Designing a nanobody against a blue light sensor protein

How can a binder cover an oily patch while satisfying the polar groups around it? This site on a blue light sensor protein from Sphingobacteriaceae poses that problem. Its strands and helices present isoleucine, leucine, methionine and phenylalanine, beside threonines, asparagines and backbone groups that need hydrogen bond partners when they lose contact with water.

Target sequence: MYNLIYISTATNLFTEYELMDLLDASRANNLKHNVTGMLLYAEGTFIQVLEGDLEQVNKVLAKIANDRRHKNIIELASGPVEKRNFPDWSMGFASVNADILKEFEGYVNPVDKDFIKTNNTNAAVVMLKSFAENNKLN

Starting nanobody: QVQLVESGGGLVQPGGSLRLSCAASGFTFSDYYMTWVRQAPGKGPEWIAVILPNGFVIRTDSTKGRFTISRDNAKNTLYLQMTSLKPEDTALYYCAKLEPGGNGLKYRGPGTQVTVSS

Predicted complex (target, then binder):
């Protein structure tokens, strides 16, 4: 089992509709590769943990790197892990419509205090929490 | 020609504070992810935090929240505010311009020494 975390910058700010479209497409694609994780978006910044078999994680990351909707993709950490920290791939972003969005599969509301409920000794989990806490997602 | 020049290091007692600066030139500073890294004698490099063009911050847990990265895009300057300094924080501290595609630390400064000792 392998994980990695990357950050990137959207080429244009995403609308809420575009974020929901991205959630659906990413969740479907990552399921096909048995890749799990969590994607957060705020103000043109993406941060994502990917978890799975090393070859499948690398295939998903290669597709992500070729997506023209973002740029400046930087891998912050990677390595082996004993278990999945985010076994149901999900996506978080702040919305005034969060109560409606909670009905959609894979949406997590980053305003919820404990939306990241995993062991914080893993570098990727620590960095994902840092992003949420330091950039007013949570 | 990318140039990064760190300053503000020195000898400080445990519990003290320091503010490191990194003066940048030769590139459009406001467009780039910037980072602080430290290297203690006999150890590998340890990155501390990344700051994005929009001011978003990602930190490691290595400093337990005692260090704050910031930037002033108008002055082309990156900062590291260090508080509650401990002897294990003794290291060479350098800033770097992060590059897409992994390696990250191709463009870095020579560093500024921080020594925390009674």
């Amino acid at each position: 089992m392998y994980n990695l975390i990357y950050i990137s910058t959207a080429t244009n700010l995403f609308t809420e509709y575009e974020l929901m479209d991205l959630l659906d497409a990413s969740r479907a694609n990552n399921l096909k590769h048995n890749v799990t994780g969590m994607l957060l978006y705020a103000e043109g910044t993406f941060i994502q943990v990917l978890e799975g078999d090393l070859e499948q994680v690398n295939k998903v990351l290669a597709k992500i790197a070729n997506d023209r909707r973002h740029k400046n993709i930087i891998e912050l950490a990677s390595g082996p892990v004993e278990k999945r920290n985010f076994p149901d791939w999900s996506m978080g972003f702040a919305s005034v419509n969060a109560d409606i969005l909670k009905e959609f599969e894979g949406y997590v509301n980053p305003v919820d205090k404990d939306f990241i409920k995993t062991n914080n000794t893993n570098a990727a989990v620590v960095m994902l929490k840092s992003f949420a806490e330091n950039n007013k997602l949570n | 020609q990318v140039q990064l020049v760190e300053s503000g290091g020195g000898l400080v007692q445990p519990g003290g504070s320091l503010r490191l600066s990194c003066a940048a030139s030769g590139f459009t500073f406001s467009d780039y992810y910037m980072t602080w890294v430290r290297q203690a004698p006999g150890k590998g490099p340890e990155w501390i935090a990344v700051i994005l063009p929009n001011g978003f911050v990602i930190r490691t847990d290595s400093t337990k929240g005692r260090f704050t990265i910031s930037r002033d895009n108008a002055k082309n300057t990156l900062y590291l505010q260090m508080t509650s300094l401990k002897p294990e924080d003794t290291a060479l501290y350098y800033c770097a311009k992060l590059e897409p595609g992994g390696n990250g630390l191709k463009y870095r400064g020579p560093g500024t020494q921080v020594t925390v000792s009674s």

All structures and binding effects here are computed predictions rather than laboratory measurements. Residues are numbered sequentially along each chain, without an antibody numbering scheme.

At the start, the binder's CDR2 loop lies across the target's strands and helices, while Y33 in CDR1 and part of CDR3 meet the region around target N72. Each variant is made from the baseline, the best design so far, and compared with it.

Variant 1. With F56→S and R59→H in CDR2, would the binder hold the target more weakly than the baseline does, or more strongly? Result: far more weakly, the prediction says. F56 rests against target A42, E43, T45, F131 and N135, while R59 hydrogen bonds to target S130 and N134. The variant has no reliable bound structure. Serine probably cannot replace the broad aromatic ring, although either mutation could contribute.

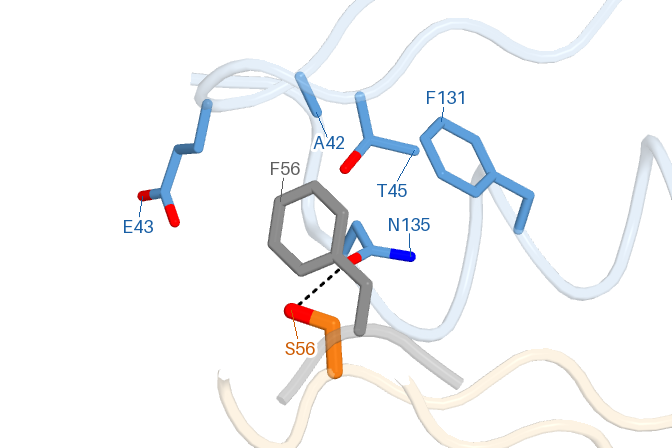
F56→S beside target A42, E43, T45, F131 and N135, with the old side chain gray, the new one orange and target residues blue. The close-ups each come from a single predicted structure, whose polar contacts are dashed; the text follows the consensus of the predictions, so the two can differ.

Variant 2. Is the variant with Y33→N and F56→S a weaker or stronger partner for the target? Result: much weaker, as modelled. Y33 touches target I7, N72 and I74, and hydrogen bonds to the side chain of T9 and the backbones of T9 and N72. With both rings replaced by small polar groups, the binder cannot be placed with confidence, plausibly because too much contact surface is gone.

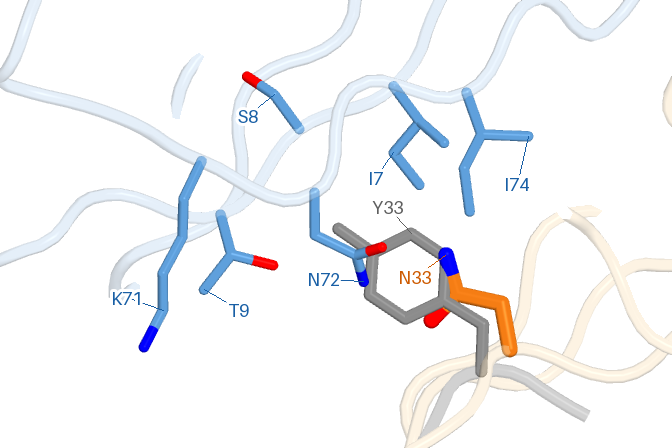
Y33→N with target I7, T9, N72 and I74.

Variant 3. True or false: with Y33→Q and F56→L, the binder no longer binds as well as the baseline. Result: true, it is predicted to bind far less well. Glutamine can still hydrogen bond and leucine is still hydrophobic, yet no dependable complex emerges. This suggests that ring shape matters at one or both positions.

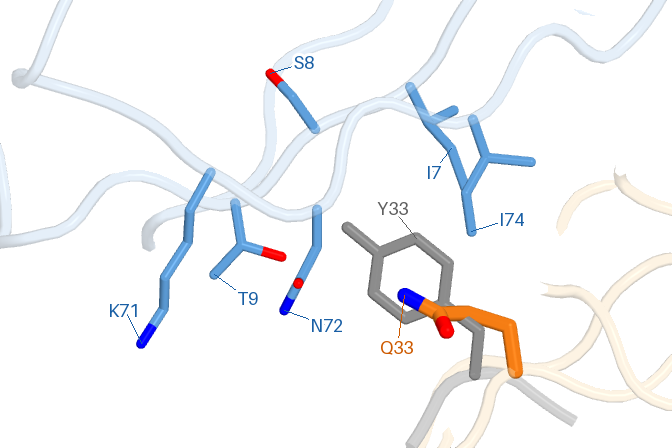
Y33→Q with target I7, T9, N72 and I74.

Variant 4. Is the variant with V57→K and I58→V in CDR2 likely to gain or lose affinity? Result: a large gain is predicted. K57 keeps the backbone hydrogen bond to target N135 and adds contact with N134. The smaller V58 stays against target L76, M127 and F131 but gives up I7 and I47, and binder G101 loses its backbone bond to target I73. Lysine's reach, an easier fit for valine, or both may outweigh those losses. This becomes the baseline.

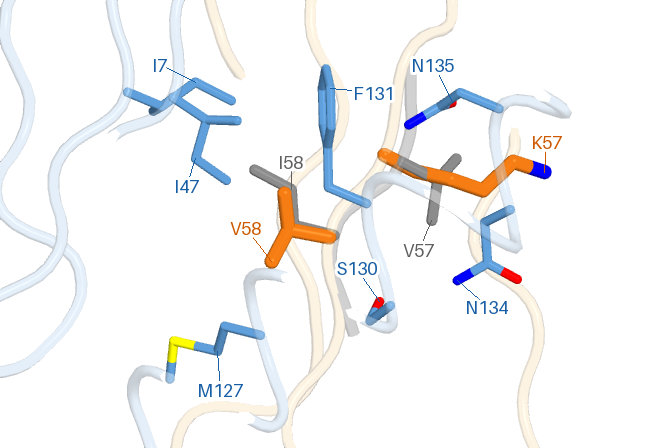
V57→K and I58→V with target I7, I47, M127, F131, N134 and N135.

Variant 5. How does R59→L change affinity for the target? Result: it raises the predicted affinity. Leucine loses arginine's hydrogen bond to target N134 but retains the backbone bond to S130. That side chain bond seems dispensable, perhaps because it does not repay the cost of holding a flexible, charged arginine in place. L59 joins the baseline.

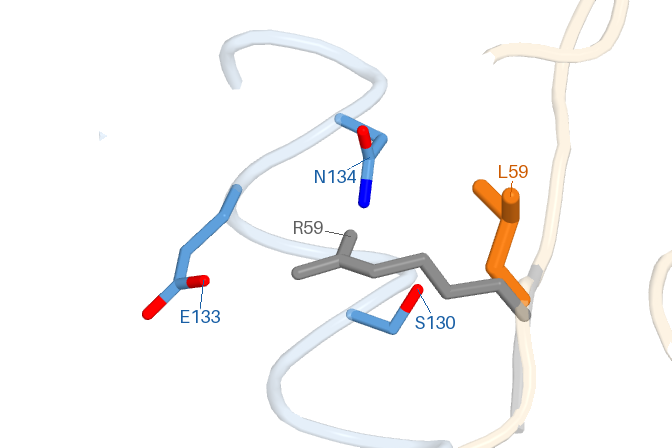
R59→L with target S130, E133 and N134.

Variant 6. How do V58→W and L59→S alter the way the binder recognises the target? Result: computed recognition worsens sharply. No credible bound arrangement remains. Tryptophan is probably too bulky for valine's place against target L76, M127 and F131, though serine's share of the loss is unknown.

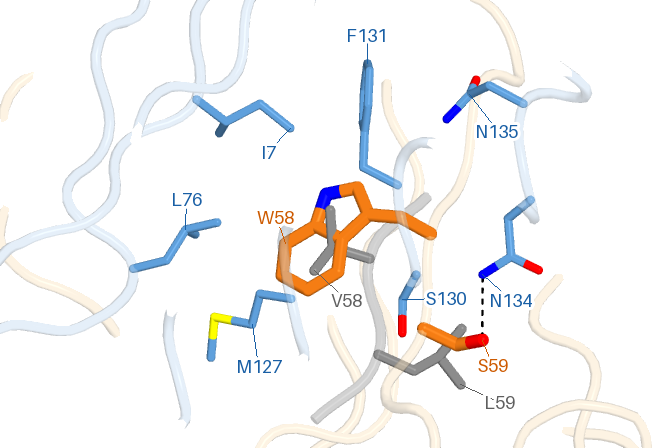
V58→W and L59→S with target L76, M127, S130 and F131.

Variant 7. Would L52→Y in CDR2 and P100→E in CDR3 make binding weaker or stronger? Result: probably neither; the predictions are roughly equal. Y52 keeps leucine's contacts with target I7 and T45, reaches F131 and hydrogen bonds to the F46 backbone. Where proline simply touches target N72, E100 bonds to the backbones of N72 and I73. Binder Y33 and V50 also gain contacts, but N54 loses its bond to target T45. That loss and the cost of burying polar groups may cancel the gains. The baseline stays.

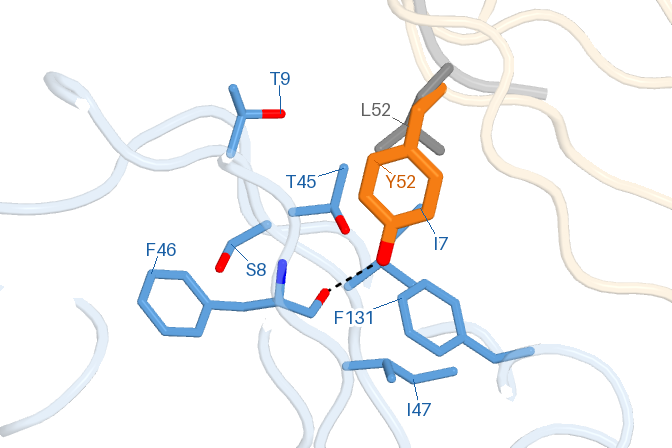
L52→Y with target I7, T45, F46 and F131.

Variant 8. Is the variant with N54→Y and G55→L in CDR2 a weaker or stronger partner? Result: far weaker, it appears from the modelling. Baseline N54 hydrogen bonds to target T45 and the E43 backbone, while G55 only grazes target N135. The variant yields no trustworthy complex. Larger side chains may break those bonds or distort a loop that relies on glycine's flexibility.

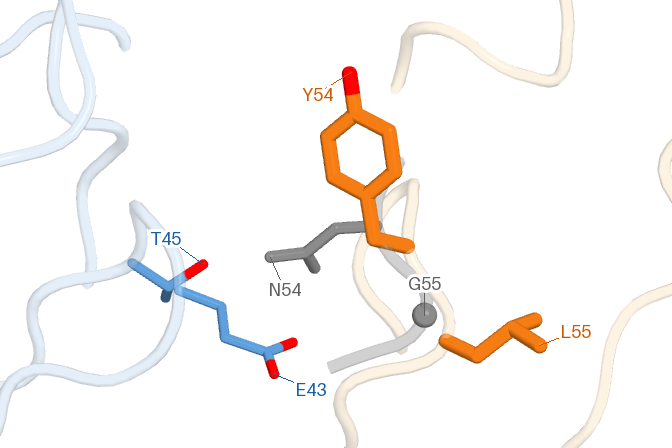
N54→Y and G55→L with target E43 and T45.

Variant 9. True or false: with K57→Q and V58→I, the binder no longer matches the baseline. Result: true, its expected binding is much poorer. Q57 keeps the backbone bond to target N135 but loses contact with N134. I58 regains target I7 and I47 while leaving L76, and binder Y33 and L98 pick up contacts too. Added contacts evidently need not mean a better fit.

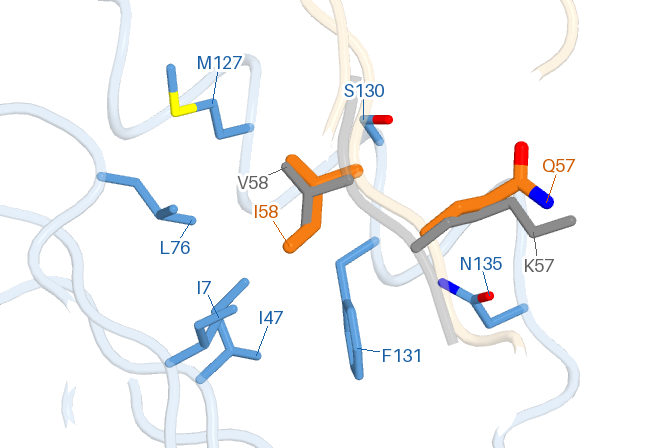
K57→Q and V58→I with target I7, I47, L76, F131 and N135.

Variant 10. Is the variant with L52→I and P100→Q likely to gain or lose affinity? Result: it is predicted to lose a great deal. I52 still meets target T45 but no longer I7, while Q100 adds a hydrogen bond to the target N72 backbone. Isoleucine branches closer to the backbone than leucine and may fit these strands poorly, but neither mutation is tested alone.

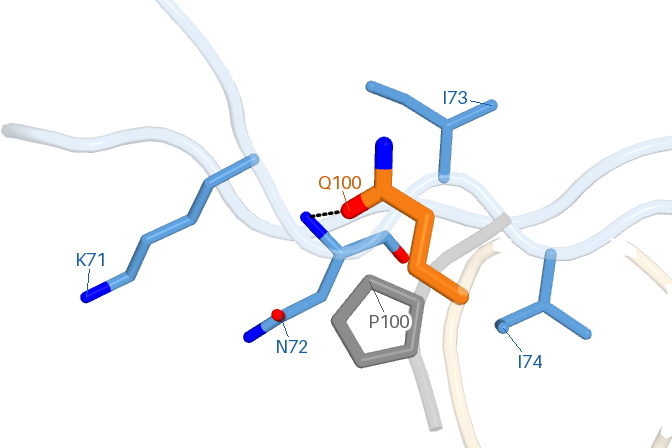
P100→Q with target K71, N72, I73 and I74.

Variant 11. How does Y33→V change affinity? Result: it greatly lowers the computed affinity. Valine makes hydrophobic contact with target I7 and I74, but the hydrogen bonds to T9 and N72 vanish. This single mutation suggests that the position needs tyrosine's combination of a ring and a far-reaching hydroxyl.

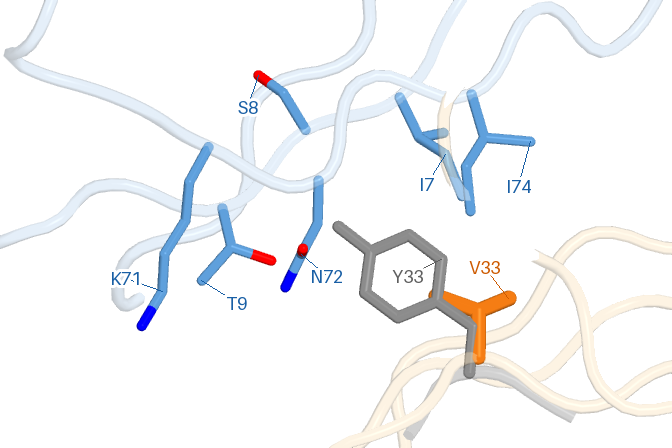
Y33→V with target I7, T9, N72 and I74.

Variant 12. How do E99→D and G101→S in CDR3 alter recognition of the target? Result: modelled recognition becomes far worse. Binder residue 99 only brushes target I74 before and after, and S101 loses glycine's faint contact with target I73 and I74. These contacts do not explain so large an effect.

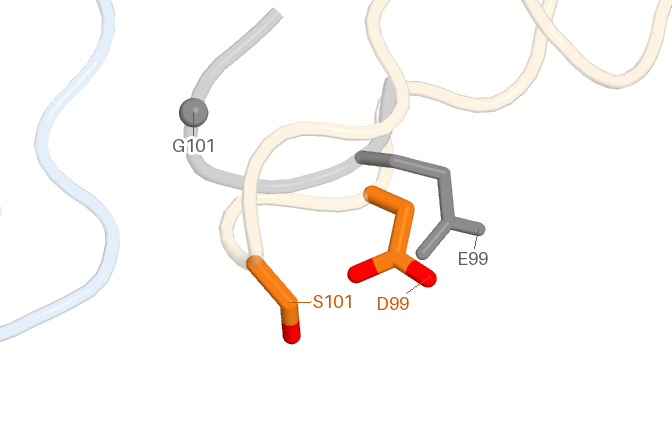
E99→D and G101→S, with the old binder laid onto the new pose and no target residue close enough to draw.

Variant 13. Would L59→F, together with N103→S in CDR3, make binding weaker or stronger? Result: stronger, by prediction. F59 preserves the backbone bond to target S130 and now lies against N134. Binder residue 103 has no lasting target contact in either form. The ring's added surface is a plausible explanation, though an indirect effect of serine cannot be excluded. Both mutations enter the baseline.

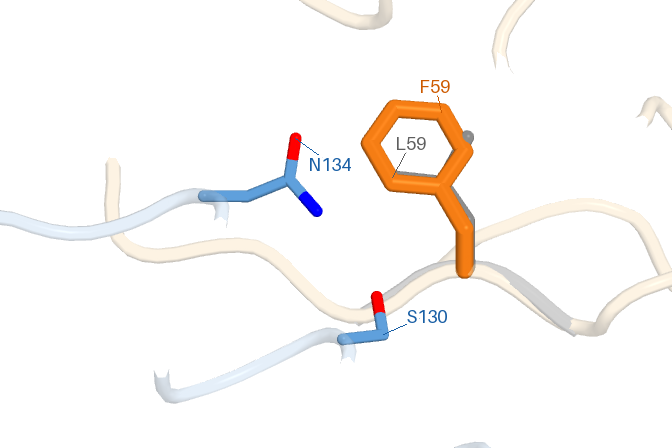
L59→F with target S130 and N134.

Variant 14. Is the K106→V variant a weaker or stronger partner? Result: apparently neither, as computed. This CDR3 position makes no persistent contact with the target as lysine or valine, which may be why removing its charge matters little. The baseline keeps K106.

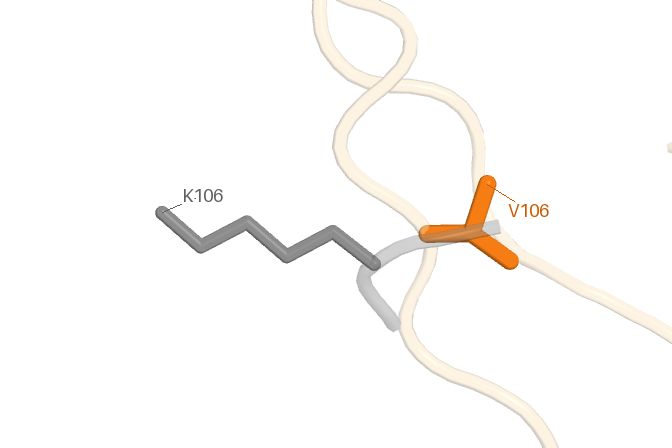
K106→V, with no target residue close enough to draw.

Variant 15. True or false: with N54→F and F59→Y, the binder no longer binds as well as the baseline. Result: true, predicted binding falls steeply. F54 loses asparagine's hydrogen bonds to target E43 and T45 and scarcely reaches E43, whereas Y59 keeps phenylalanine's contacts. The lost bonds are the likelier cause, although the mutations are not separated.

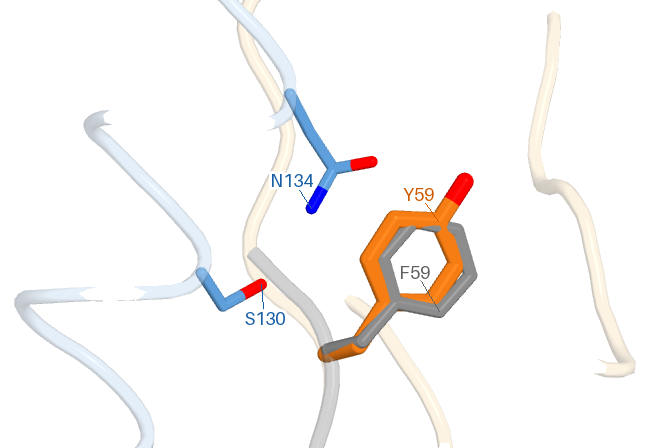
F59→Y with target S130 and N134.

Variant 16. Is the variant with V58→I and P100→F likely to gain or lose affinity? Result: a loss is expected. I58 trades target L76 for I7, while F100 keeps target N72 and adds I74. The outcome fits the preference for valine suggested by variants 4 and 9, but each comparison includes a second mutation.

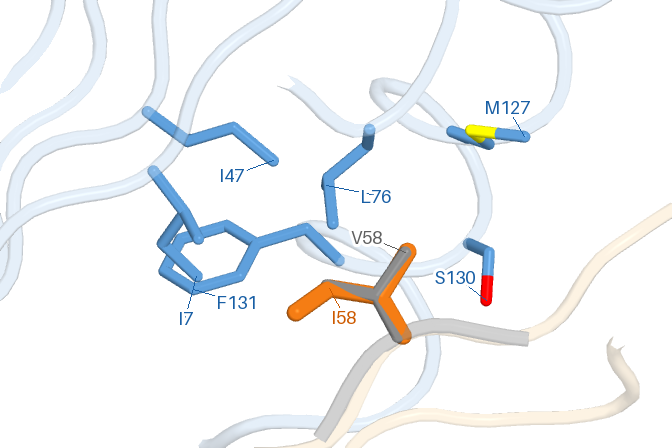
V58→I with target I7, I47, L76, M127 and F131.

The best design overall is variant 13, which carries V57→K, I58→V, R59→F and N103→S. It is predicted to bind far better than the start, with a confidently modelled interface.

Final sequence: QVQLVESGGGLVQPGGSLRLSCAASGFTFSDYYMTWVRQAPGKGPEWIAVILPNGFKVFTDSTKGRFTISRDNAKNTLYLQMTSLKPEDTALYYCAKLEPGGSGLKYRGPGTQVTVSS

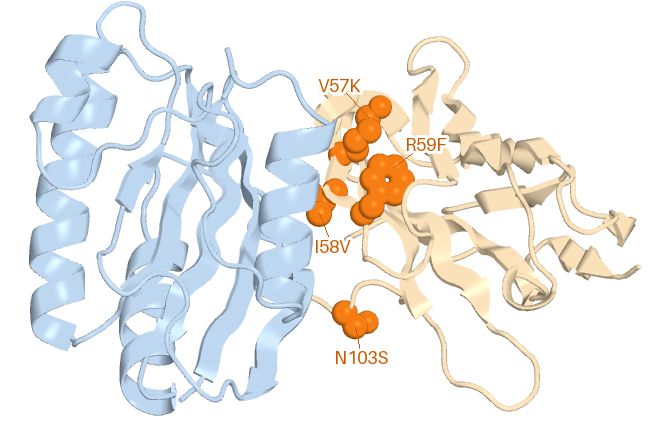
The whole final complex, with the target pale blue, the binder pale orange and side chains that differ from the start as orange spheres.

What does this target want from a binder? The predictions favor an interface carried by Y33 and CDR2. Tyrosine at 33 bonds to target T9 and N72, and a small polar asparagine at 54 bonds to target E43 and T45. Hydrophobic contact comes from leucine at 52, an aromatic ring at 56 and a compact valine at 58, supported by framework W47. Lysine at 57 and phenylalanine at 59 both lie against target N134 while their backbones bond to target N135 and S130.

The predictions argue against shrinking Y33 or keeping arginine at 59. Less directly, through paired mutations, they also disfavor removing the ring at 56, isoleucine at 52, extra bulk at 54, 55 or 58, and the changes tried at 99 and 101. Throughout, they appear to reward a side chain's fit more than extra contacts alone.